Side-chain requirements of a minibinder for the YedYZ catalytic subunit

A surface rich in arginine poses a particular chemical problem: its charged groups need polar partners, while any nonpolar surface between them must be covered without stranding a charge away from water. The site examined here, on the molybdopterin-dependent catalytic subunit of the DMSO/TMAO reductase YedYZ from Actinomycetes, was of this kind. All structures and outcomes were computed, and none was measured experimentally.

Target sequence: MKLNTSVTHRLSALGIAFAACVTLSGAAQAPAAANNAVAGATVASGRDVGERVTLLVDGAVNQPGQLSVADLARLPRQRVTVTFQSGSGSQTHTYTGPLLVDVLDKVQPRFDPAVKNDKLRHVVTATGSDGYRAAVAWGEIDADFEAKSVLVALTEDGRPAADGRPRLVVPGDLHGGRYVSGLVQLHLDAAGD

Starting binder sequence: MSIPERLAREVFEELVREGDIDVDVDELERIFAERNPEGSAREAGAFILYYWEAADRYEEENA

The two are predicted to dock like this:
């Protein structure tokens, strides 16, 4: 048996493409948020912000920003097929979008080089438009550690979401609780902050 | 079929015929703005995504 004897722990998170049956299904909705205090509309240049759809990426980063679908689409695109359990039963979907780690790298995470493995103390909190939140530790997505292909997915089964917002996709999770729909924010902080 | 999906299919078919399907996001945004100047940013994003889905299907069928 030759299980994982030659596997480098830095392997790219490029998942094995399966010949998945493509089915149209609604995106699973995030559970009701316990703490959704949505701020008022952002005022920018007097334009109609109600039609602007962006993802805020901030926290312990040097270049926080609001990223549109076009901005996210400029990042390398991944395609993964996953199966997970949800309140609607077993779900199998094909998602496309950039890796979470690549989205965060675009905003330049600020890790302290004087602290050994400072990045491993950090957590990404993903927030949906209804205030639902889930966390992904940096070590889960780092190429030198678990290298899980967590996506900021732009399409599900070939289609963008009706609200135009991305969905977090966490391959390998048995249940869909971290598949945050309607993404509005990714926030990077040291654990315990 | 939504406008972004229809336009993406039309544009992809045109670029296939011209032999020049290797376009980036900036060019796709420009094409969408020219063909649907009243389109929203959400629709432009959807157009880009539908264009790429068409390109992925094309590559699968011609691999």
């Amino acid at each position: 048996m030759k299980l994982n004897t030659s596997v480098t722990h830095r392997l790219s998170a490029l998942g094995i493409a399966f010949a998945a049956c493509v089915t149209l299904s609604g995106a699973a909705q995030a559970p009701a948020a316990a703490n959704n205090a949505v701020a008022g509309a952002t005022v920018a240049s007097g334009r109609d912000v109600g039609e602007r759809v962006t993802l805020l990426v901030d926290g312990a980063v040097n270049q926080p920003g609001q990223l549109s679908v076009a901005d996210l689409a400029r990042l390398p695109r991944q395609r993964v097929t996953v199966t997970f359990q949800s309140g609607s039963g077993s779900q199998t979907h094909t998602y496309t979008g950039p890796l979470l780690v690549d989205v965060l790298d675009k905003v330049q995470p600020r890790f302290d080089p004087a602290v050994k493995n400072d990045k491993l103390r950090h957590v990404v909190t993903a927030t949906g438009s209804d205030g639902y939140r889930a966390a992904v530790a940096w070590g889960e997505i780092d190429a030198d550690f678990e290298a899980k292909s967590v996506l900021v997915a732009l399409t599900e089964d070939g289609r963008p979401a009706a609200d135009g917002r991305p969905r977090l996709v966490v391959p390998g999770d048995l249940h869909g609780g971290r598949y945050v729909s309607g993404l509005v924010q990714l926030h990077l902080d040291a654990a315990g902050d | 079929m939504s406008i972004p999906e229809r336009l993406a299919r039309e544009v992809f078919e045109e670029l296939v015929r011209e032999g020049d399907i290797d376009v980036d996001v900036d060019e796709l945004e420009r094409i969408f703005a020219e063909r649907n100047p009243e389109g929203s940013a959400r629709e432009a994003g959807a157009f880009i995504l539908y264009y790429w889905e068409a390109a992925d299907r094309y590559e699968e069928e011609n691999a």

The 63-residue binder presented three helices. From the first, Glu5 formed a salt bridge with target Arg159, and from the second, Asp26 and Glu29 paired with target Arg74. The third supplied most other contacts, including salt bridges from Glu53 to target Arg79 and from Asp56 to target Arg77 and Arg79. Each step altered the baseline, meaning the best binder design up to that point.

Step 1. Isoleucine 48 was changed to phenylalanine and tryptophan 52 to glutamine. Ile48 had rested against target Ala70, and Trp52 against target Ala73 and Arg77. The variant was predicted to bind less avidly than the baseline and was set aside. In a shifted pose, Phe48 still met Ala70, Gln52 kept only Arg77, and binder Glu53 gained a hydrogen bond to target Thr96. This step alone could not apportion the loss.

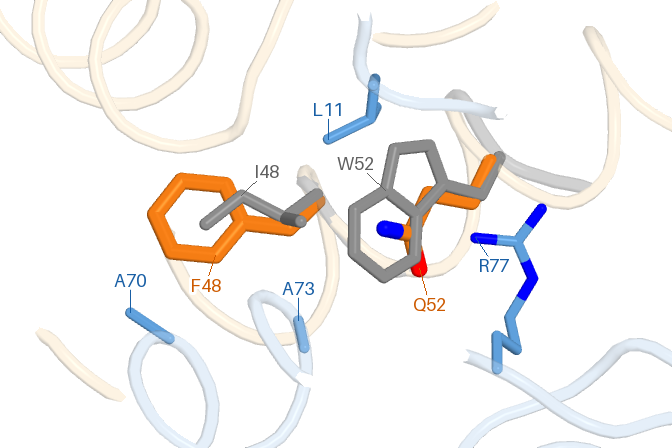
Tryptophan 52 to glutamine and isoleucine 48 to phenylalanine near target Ala70, Ala73 and Arg77, with old side chains gray, new ones orange and target residues blue. Here and below, any dashes link polar atoms that lie close in one sampled model; the text follows the consensus of the predictions, so the two can differ.

Step 2. Tryptophan 52 to glutamine was tested alone, again removing the ring that lay against target Ala73 and Arg77. The computed effect on binding was an improvement, and this variant became the baseline. Gln52 both contacted and hydrogen-bonded to Arg77, and the shifted pose again joined binder Glu53 to target Thr96. A slimmer, polar side chain probably suited this charged neighborhood. By comparison, Phe48 appeared responsible for the earlier loss.

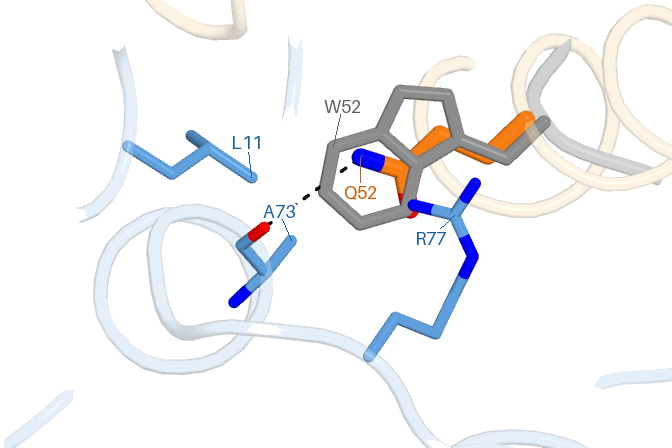
Tryptophan 52 to glutamine beside target Ala73 and Arg77.

Step 3. Glycine 39 to proline was combined with aspartate 56 to asparagine. Gly39, in a loop, had grazed target Asp48, while Asp56 had formed salt bridges with target Arg77 and Arg79. The modelled binder held the target less firmly, and the pair was dropped. Pro39 made no lasting contact, and Asn56 offered only a hydrogen bond to Arg77. Lost charge pairing was a plausible cause, although proline may also have strained the loop.

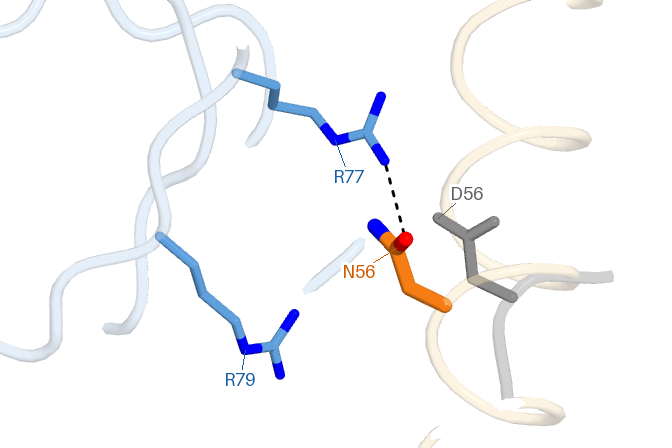
Aspartate 56 to asparagine beside target Arg77 and Arg79.

Step 4. Alanine 46, which had only brushed target Pro160, was changed to leucine. Predicted affinity did not depart from the baseline, which was retained. Leu46 packed against Pro160 and binder Arg42 reached target Val53, but binder Leu49 lost target Thr155. The gains and the loss may have cancelled.

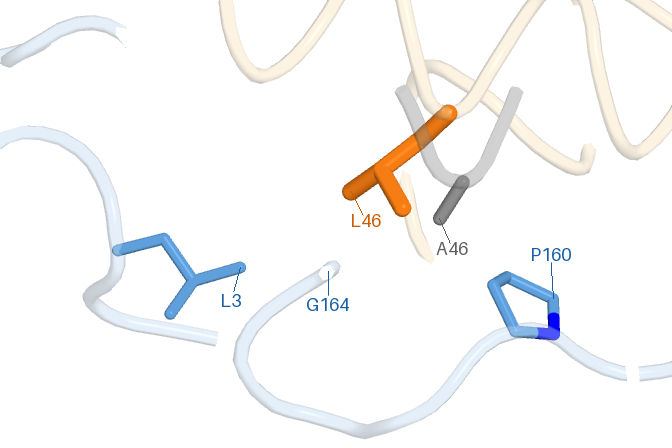
Alanine 46 to leucine near target Pro160 and Gly164.

Step 5. Valine 25 to tryptophan accompanied glycine 39 to serine. Val25 had nestled against target Ala70, Ala73 and Arg74, and Gly39 had grazed target Asp48. Computationally, the variant bound far less favorably than the baseline and was discarded. Trp25 kept Ala73 and Arg74, and Ser39 skimmed target Val49. Both position 25 and binder Ile48 lost Ala70, and binder Gln52 lost its hydrogen bond to target Arg77. The large ring may have displaced the helices, though serine could not be excluded as a cause.

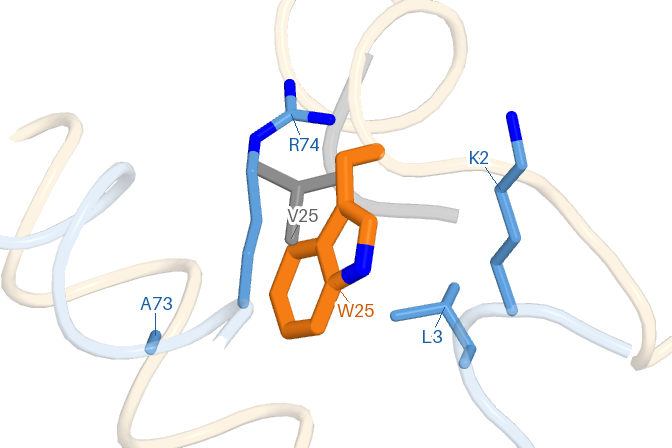
Valine 25 to tryptophan near target Ala73 and Arg74.

Step 6. Arginine 42, then in marginal contact with target Glu51, Ala162 and Asp163, was changed to leucine. The variant was expected to bind about as well as the baseline and was not adopted. Leu42 lay just as loosely against target Val53, Ala162, Asp163 and Gly164, suggesting that the arginine's charge had contributed little in this pose.

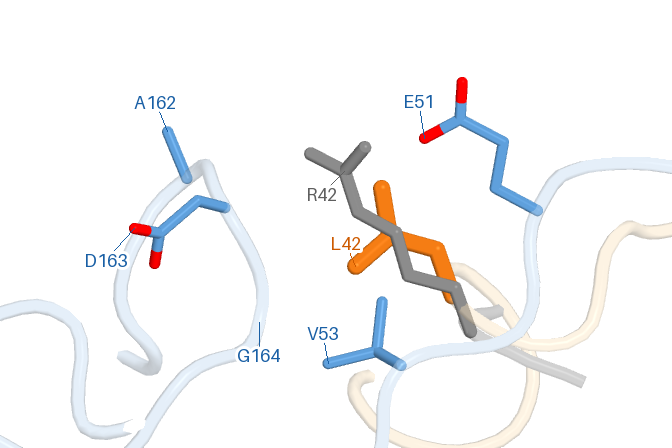
Arginine 42 to leucine near target Glu51, Val53, Ala162 and Asp163.

Step 7. Leucine 49 was changed to methionine at the point where it packed against target Val69, Leu154 and Thr155. The predicted effect was a reduction in binding, so leucine stayed. Met49 kept Val69 and Leu154 but exchanged Thr155 for target Pro160, and binder Gln52 lost its hydrogen bond to target Arg77. The longer, more flexible chain probably fitted this largely nonpolar patch less well than branched leucine.

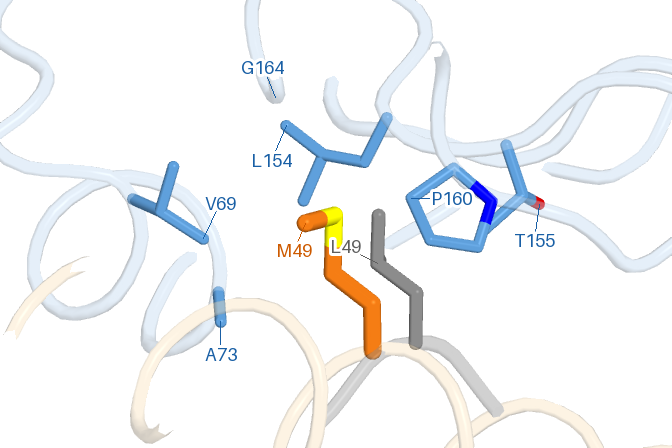
Leucine 49 to methionine among target Val69, Leu154, Thr155 and Pro160.

Step 8. Glutamate 18 to arginine was paired with glycine 45 to aspartate. Glu18 had no persistent target contact, and Gly45 had scarcely reached target Val69. The modelled binder held the target more firmly, and both substitutions entered the baseline. Arg18 remained off the interface, whereas Asp45 packed against Val69. As the pose moved, binder Ala41 met target Arg52 and binder Arg42 hydrogen-bonded to the backbone of target Asp163. Binder Ile48 loosened from target Ala70, and binder Gln52 gave up its hydrogen bond to target Arg77. Filling the space beside Val69 and removing a helical glycine may have helped, but neither substitution was tested alone.

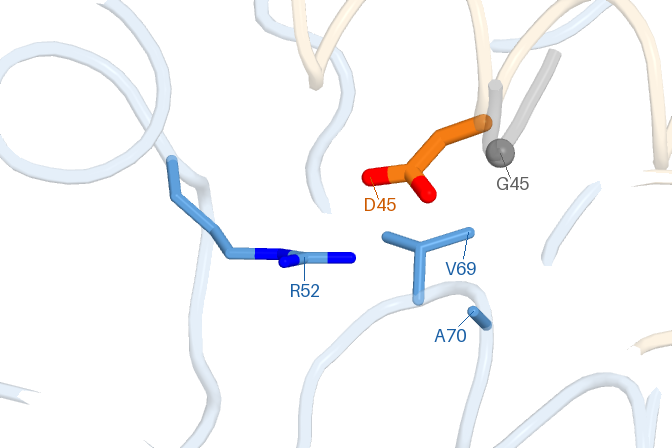
Glycine 45 to aspartate near target Arg52, Val69 and Ala70.

Step 9. Isoleucine 48, now only skimming target Ala70 and Ala73, was changed to leucine. Computed affinity stayed level with the baseline, which remained in place. Leu48 packed against both alanines, so closer contact here evidently brought no net benefit.

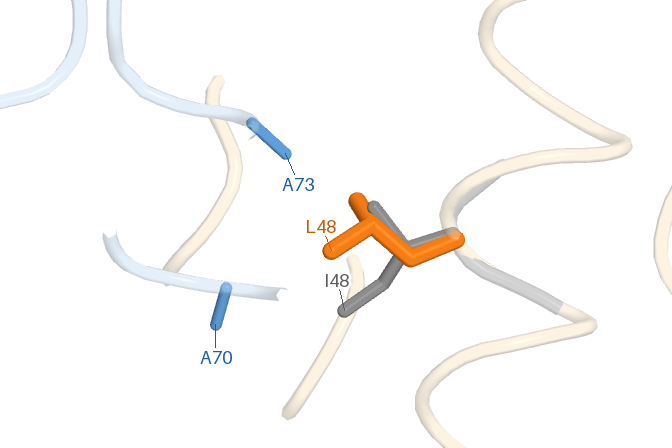
Isoleucine 48 to leucine beside target Ala70 and Ala73.

Step 10. Glutamate 5 to valine was made with glycine 39 to glutamine. Glu5 had formed a salt bridge with target Arg159, while Gly39 no longer had a regular target contact. The variant bound far less favorably in the calculations and was rejected. Neither new residue engaged the target, binder Tyr50 lost its hydrogen bond to Arg159, and binder Arg42 left target Asp163. Losing both polar links to Arg159 was a likely cause. However, every pair that replaced Gly39 had fared worse, so the loop may also have needed glycine's flexibility.

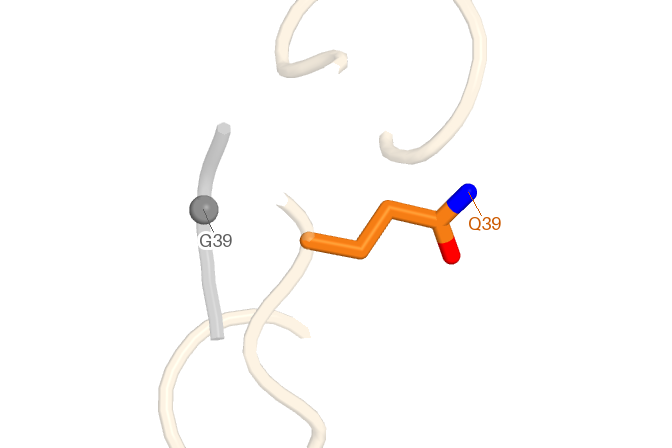
Glycine 39 to glutamine, with no target residue near enough to be drawn.

Step 11. Alanine 41 to aspartate was combined with arginine 42 to lysine. Ala41 had lain against target Arg52. Arg42 had contacted target Glu51, Val53 and Asp163 and hydrogen-bonded to the backbone at target Ala162 and Asp163. The variant was predicted to bind about as well as the baseline, and was not kept. Asp41 touched Arg52 without forming a salt bridge, while Lys42 retained the Ala162 hydrogen bond and packing on Asp163. Arginine's fuller network seemed dispensable, at least in this pairing.

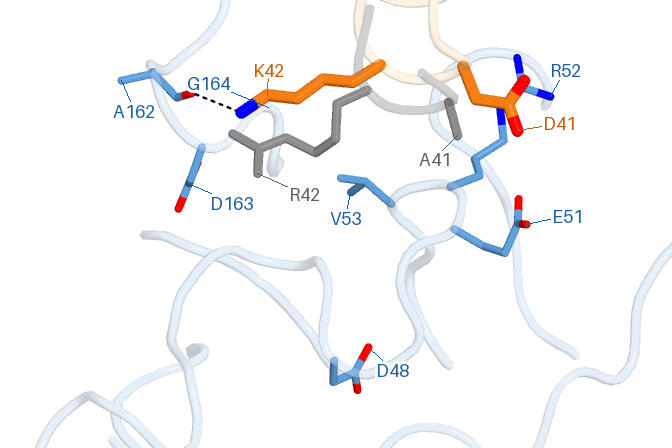
Arginine 42 to lysine and alanine 41 to aspartate near target Arg52, Ala162 and Asp163.

Step 12. Alanine 41 to leucine accompanied alanine 55 to valine. The former alanine had touched target Arg52, and the latter had no stable partner. The predicted effect was neutral, leaving the baseline unchanged. Leu41 kept the same contact and Val55 just reached target Arg77, so the added bulk probably buried little useful surface.

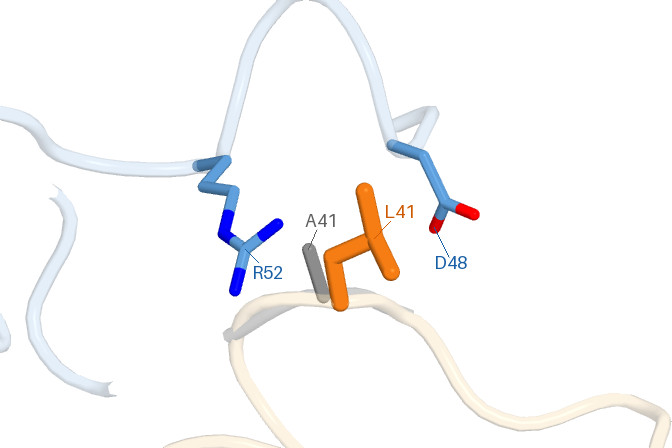
Alanine 41 to leucine near target Asp48 and Arg52.

Step 13. Valine 23 to isoleucine was paired with alanine 41 to proline. Val23 lay in a loop without lasting target contact, and Ala41 against target Arg52. The modelled binder held the target just as firmly, and the baseline stood. Ile23 stayed clear of the target and Pro41 still met Arg52. Proline was presumably tolerated because it sat near the start of the helix.

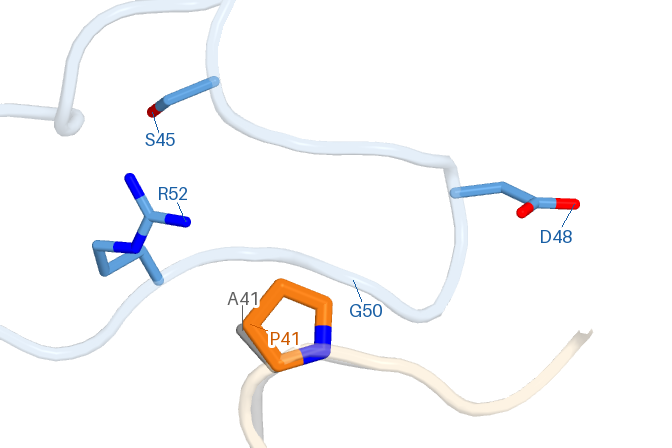
Alanine 41 to proline near target Asp48 and Arg52.

Step 14. Glutamate 59, a third-helix residue with no consistent target contact, was changed to glutamine. Predicted affinity matched that of the baseline, which was kept. Gln59 likewise found no partner, and binder Arg42 lost its hydrogen bond to the backbone of target Asp163 at no apparent cost.

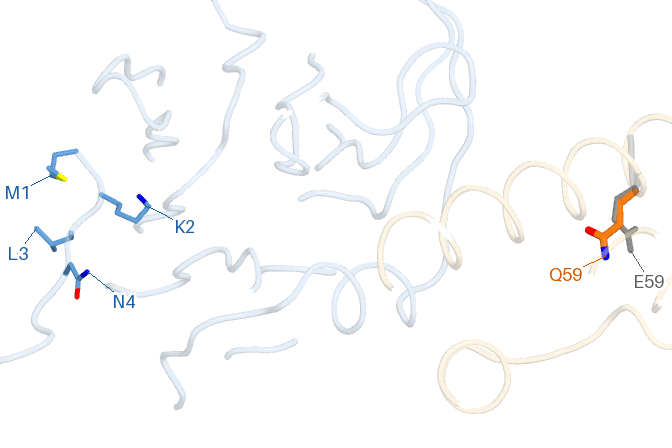
Glutamate 59 to glutamine, shown with target Met1, Lys2, Leu3 and Asn4.

Step 15. Alanine 41 to valine was combined with leucine 49 to glutamate. Ala41 had contacted target Arg52, and Leu49 had covered target Val69, Leu154 and Thr155. Computed binding was far less favorable than for the baseline, and the variant was abandoned. No reliable binding pose emerged from which to read contacts. Since position 41 had accepted varied side chains, the likelier cause was a carboxylate placed against nonpolar surface.

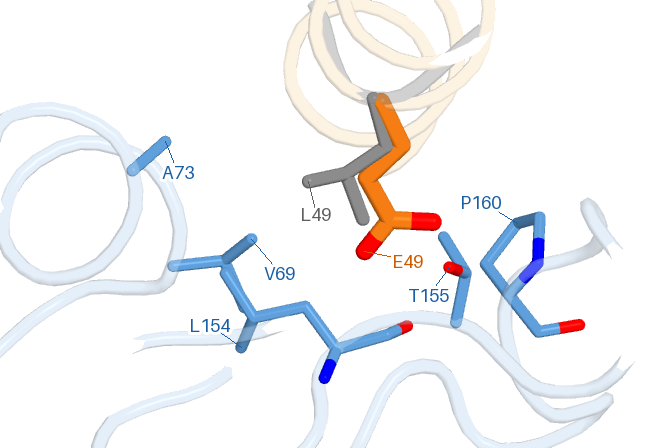
Leucine 49 to glutamate, overlaid on the earlier design's pose near target Val69, Leu154 and Thr155.

Step 16. Leucine 49 to asparagine was made alone, at the same contact with target Val69, Leu154 and Thr155. The variant was predicted to bind far less avidly, and leucine was again retained. The complex could not be modelled with confidence. Asparagine is uncharged and close to leucine in size, so polarity itself probably suited this patch poorly.

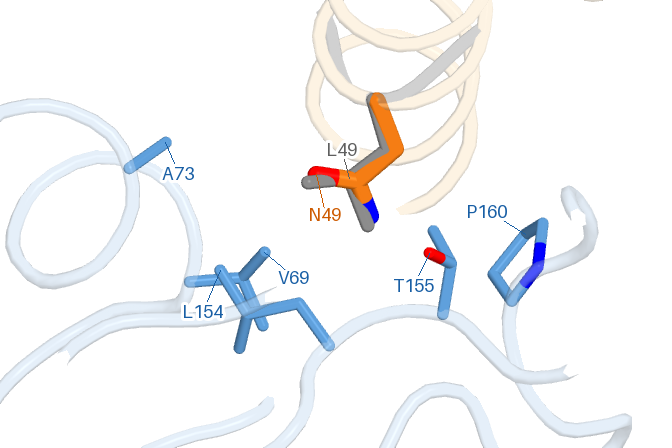
Leucine 49 to asparagine, overlaid on the earlier design's pose near target Val69, Leu154 and Thr155.

Step 17. Arginine 9 to aspartate was paired with glutamate 59 to alanine. Neither original residue had engaged the target consistently. The computed effect was neutral, and neither substitution was carried forward. The replacements also lacked steady contacts, as would be expected of positions facing solvent.

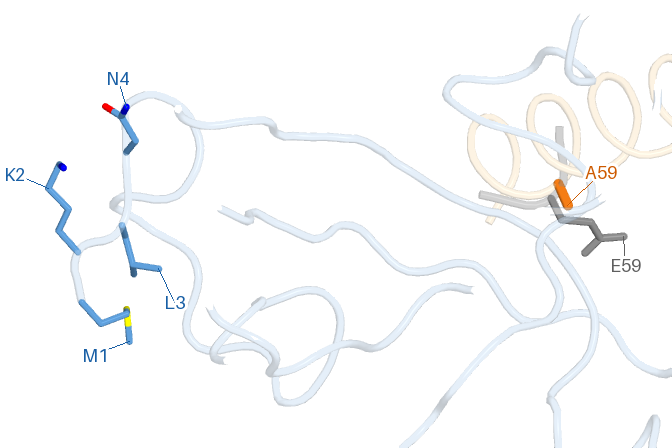
Glutamate 59 to alanine, shown with target Met1, Lys2, Leu3 and Asn4.

Step 18. Glutamate 59, still without a target partner, was changed to arginine. The modelled binder held the target as firmly as the baseline, which was retained. Arg59 brought a positive charge close to target Arg77, while binder Gln52 regained its hydrogen bond to that residue. Any repulsion was perhaps offset or screened by water.

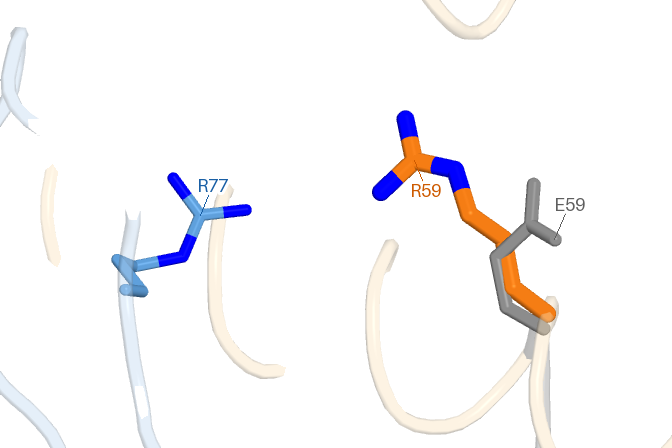
Glutamate 59 to arginine beside target Arg77.

The best design was therefore that of step 8, which carried tryptophan 52 to glutamine, glutamate 18 to arginine and glycine 45 to aspartate, and was predicted to bind better than the starting design.

Final binder sequence: MSIPERLAREVFEELVRRGDIDVDVDELERIFAERNPEGSAREADAFILYYQEAADRYEEENA

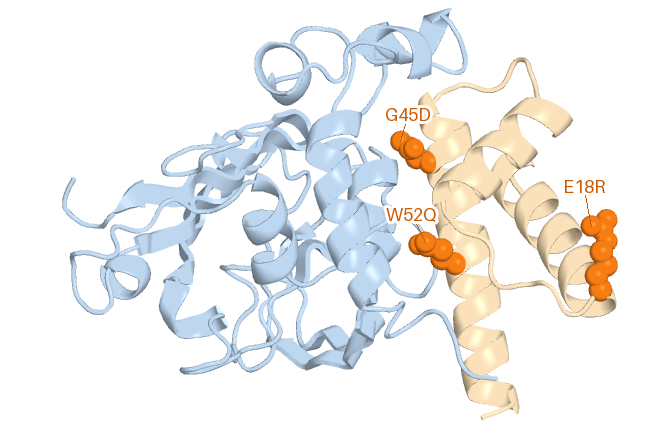
The final complex, with the target pale blue, the binder pale orange and the side chains that differ from the start as orange spheres.

Overall, the predictions favored a compact nonpolar center ringed by polar and acidic side chains. The clearest requirement was leucine at binder position 49, against target Val69, Leu154 and Thr155. Methionine was predicted to be worse there, and polar replacements far worse. Small aliphatic residues at binder positions 25 and 48 suited the target helix bearing Ala70 and Ala73, whereas aromatic rings appeared only in designs computed to be weaker. Glutamine was preferred to tryptophan at position 52, where it finally lay against target Arg77 and hydrogen-bonded to the backbone of target Ala73. Binder Asp45, beside target Val69, was favored jointly with Arg18.

Around this center, binder Glu5 and Tyr50 held target Arg159, binder Asp26 and Glu29 held target Arg74, binder Asp56 held target Arg77, and binder Glu53 and Glu60 held target Arg79. The predictions argued against removing the charge of Glu5 or Asp56, or replacing Gly39, although those substitutions were only tested in pairs. Binder positions 41, 42, 46 and 59 accepted change without any predicted gain.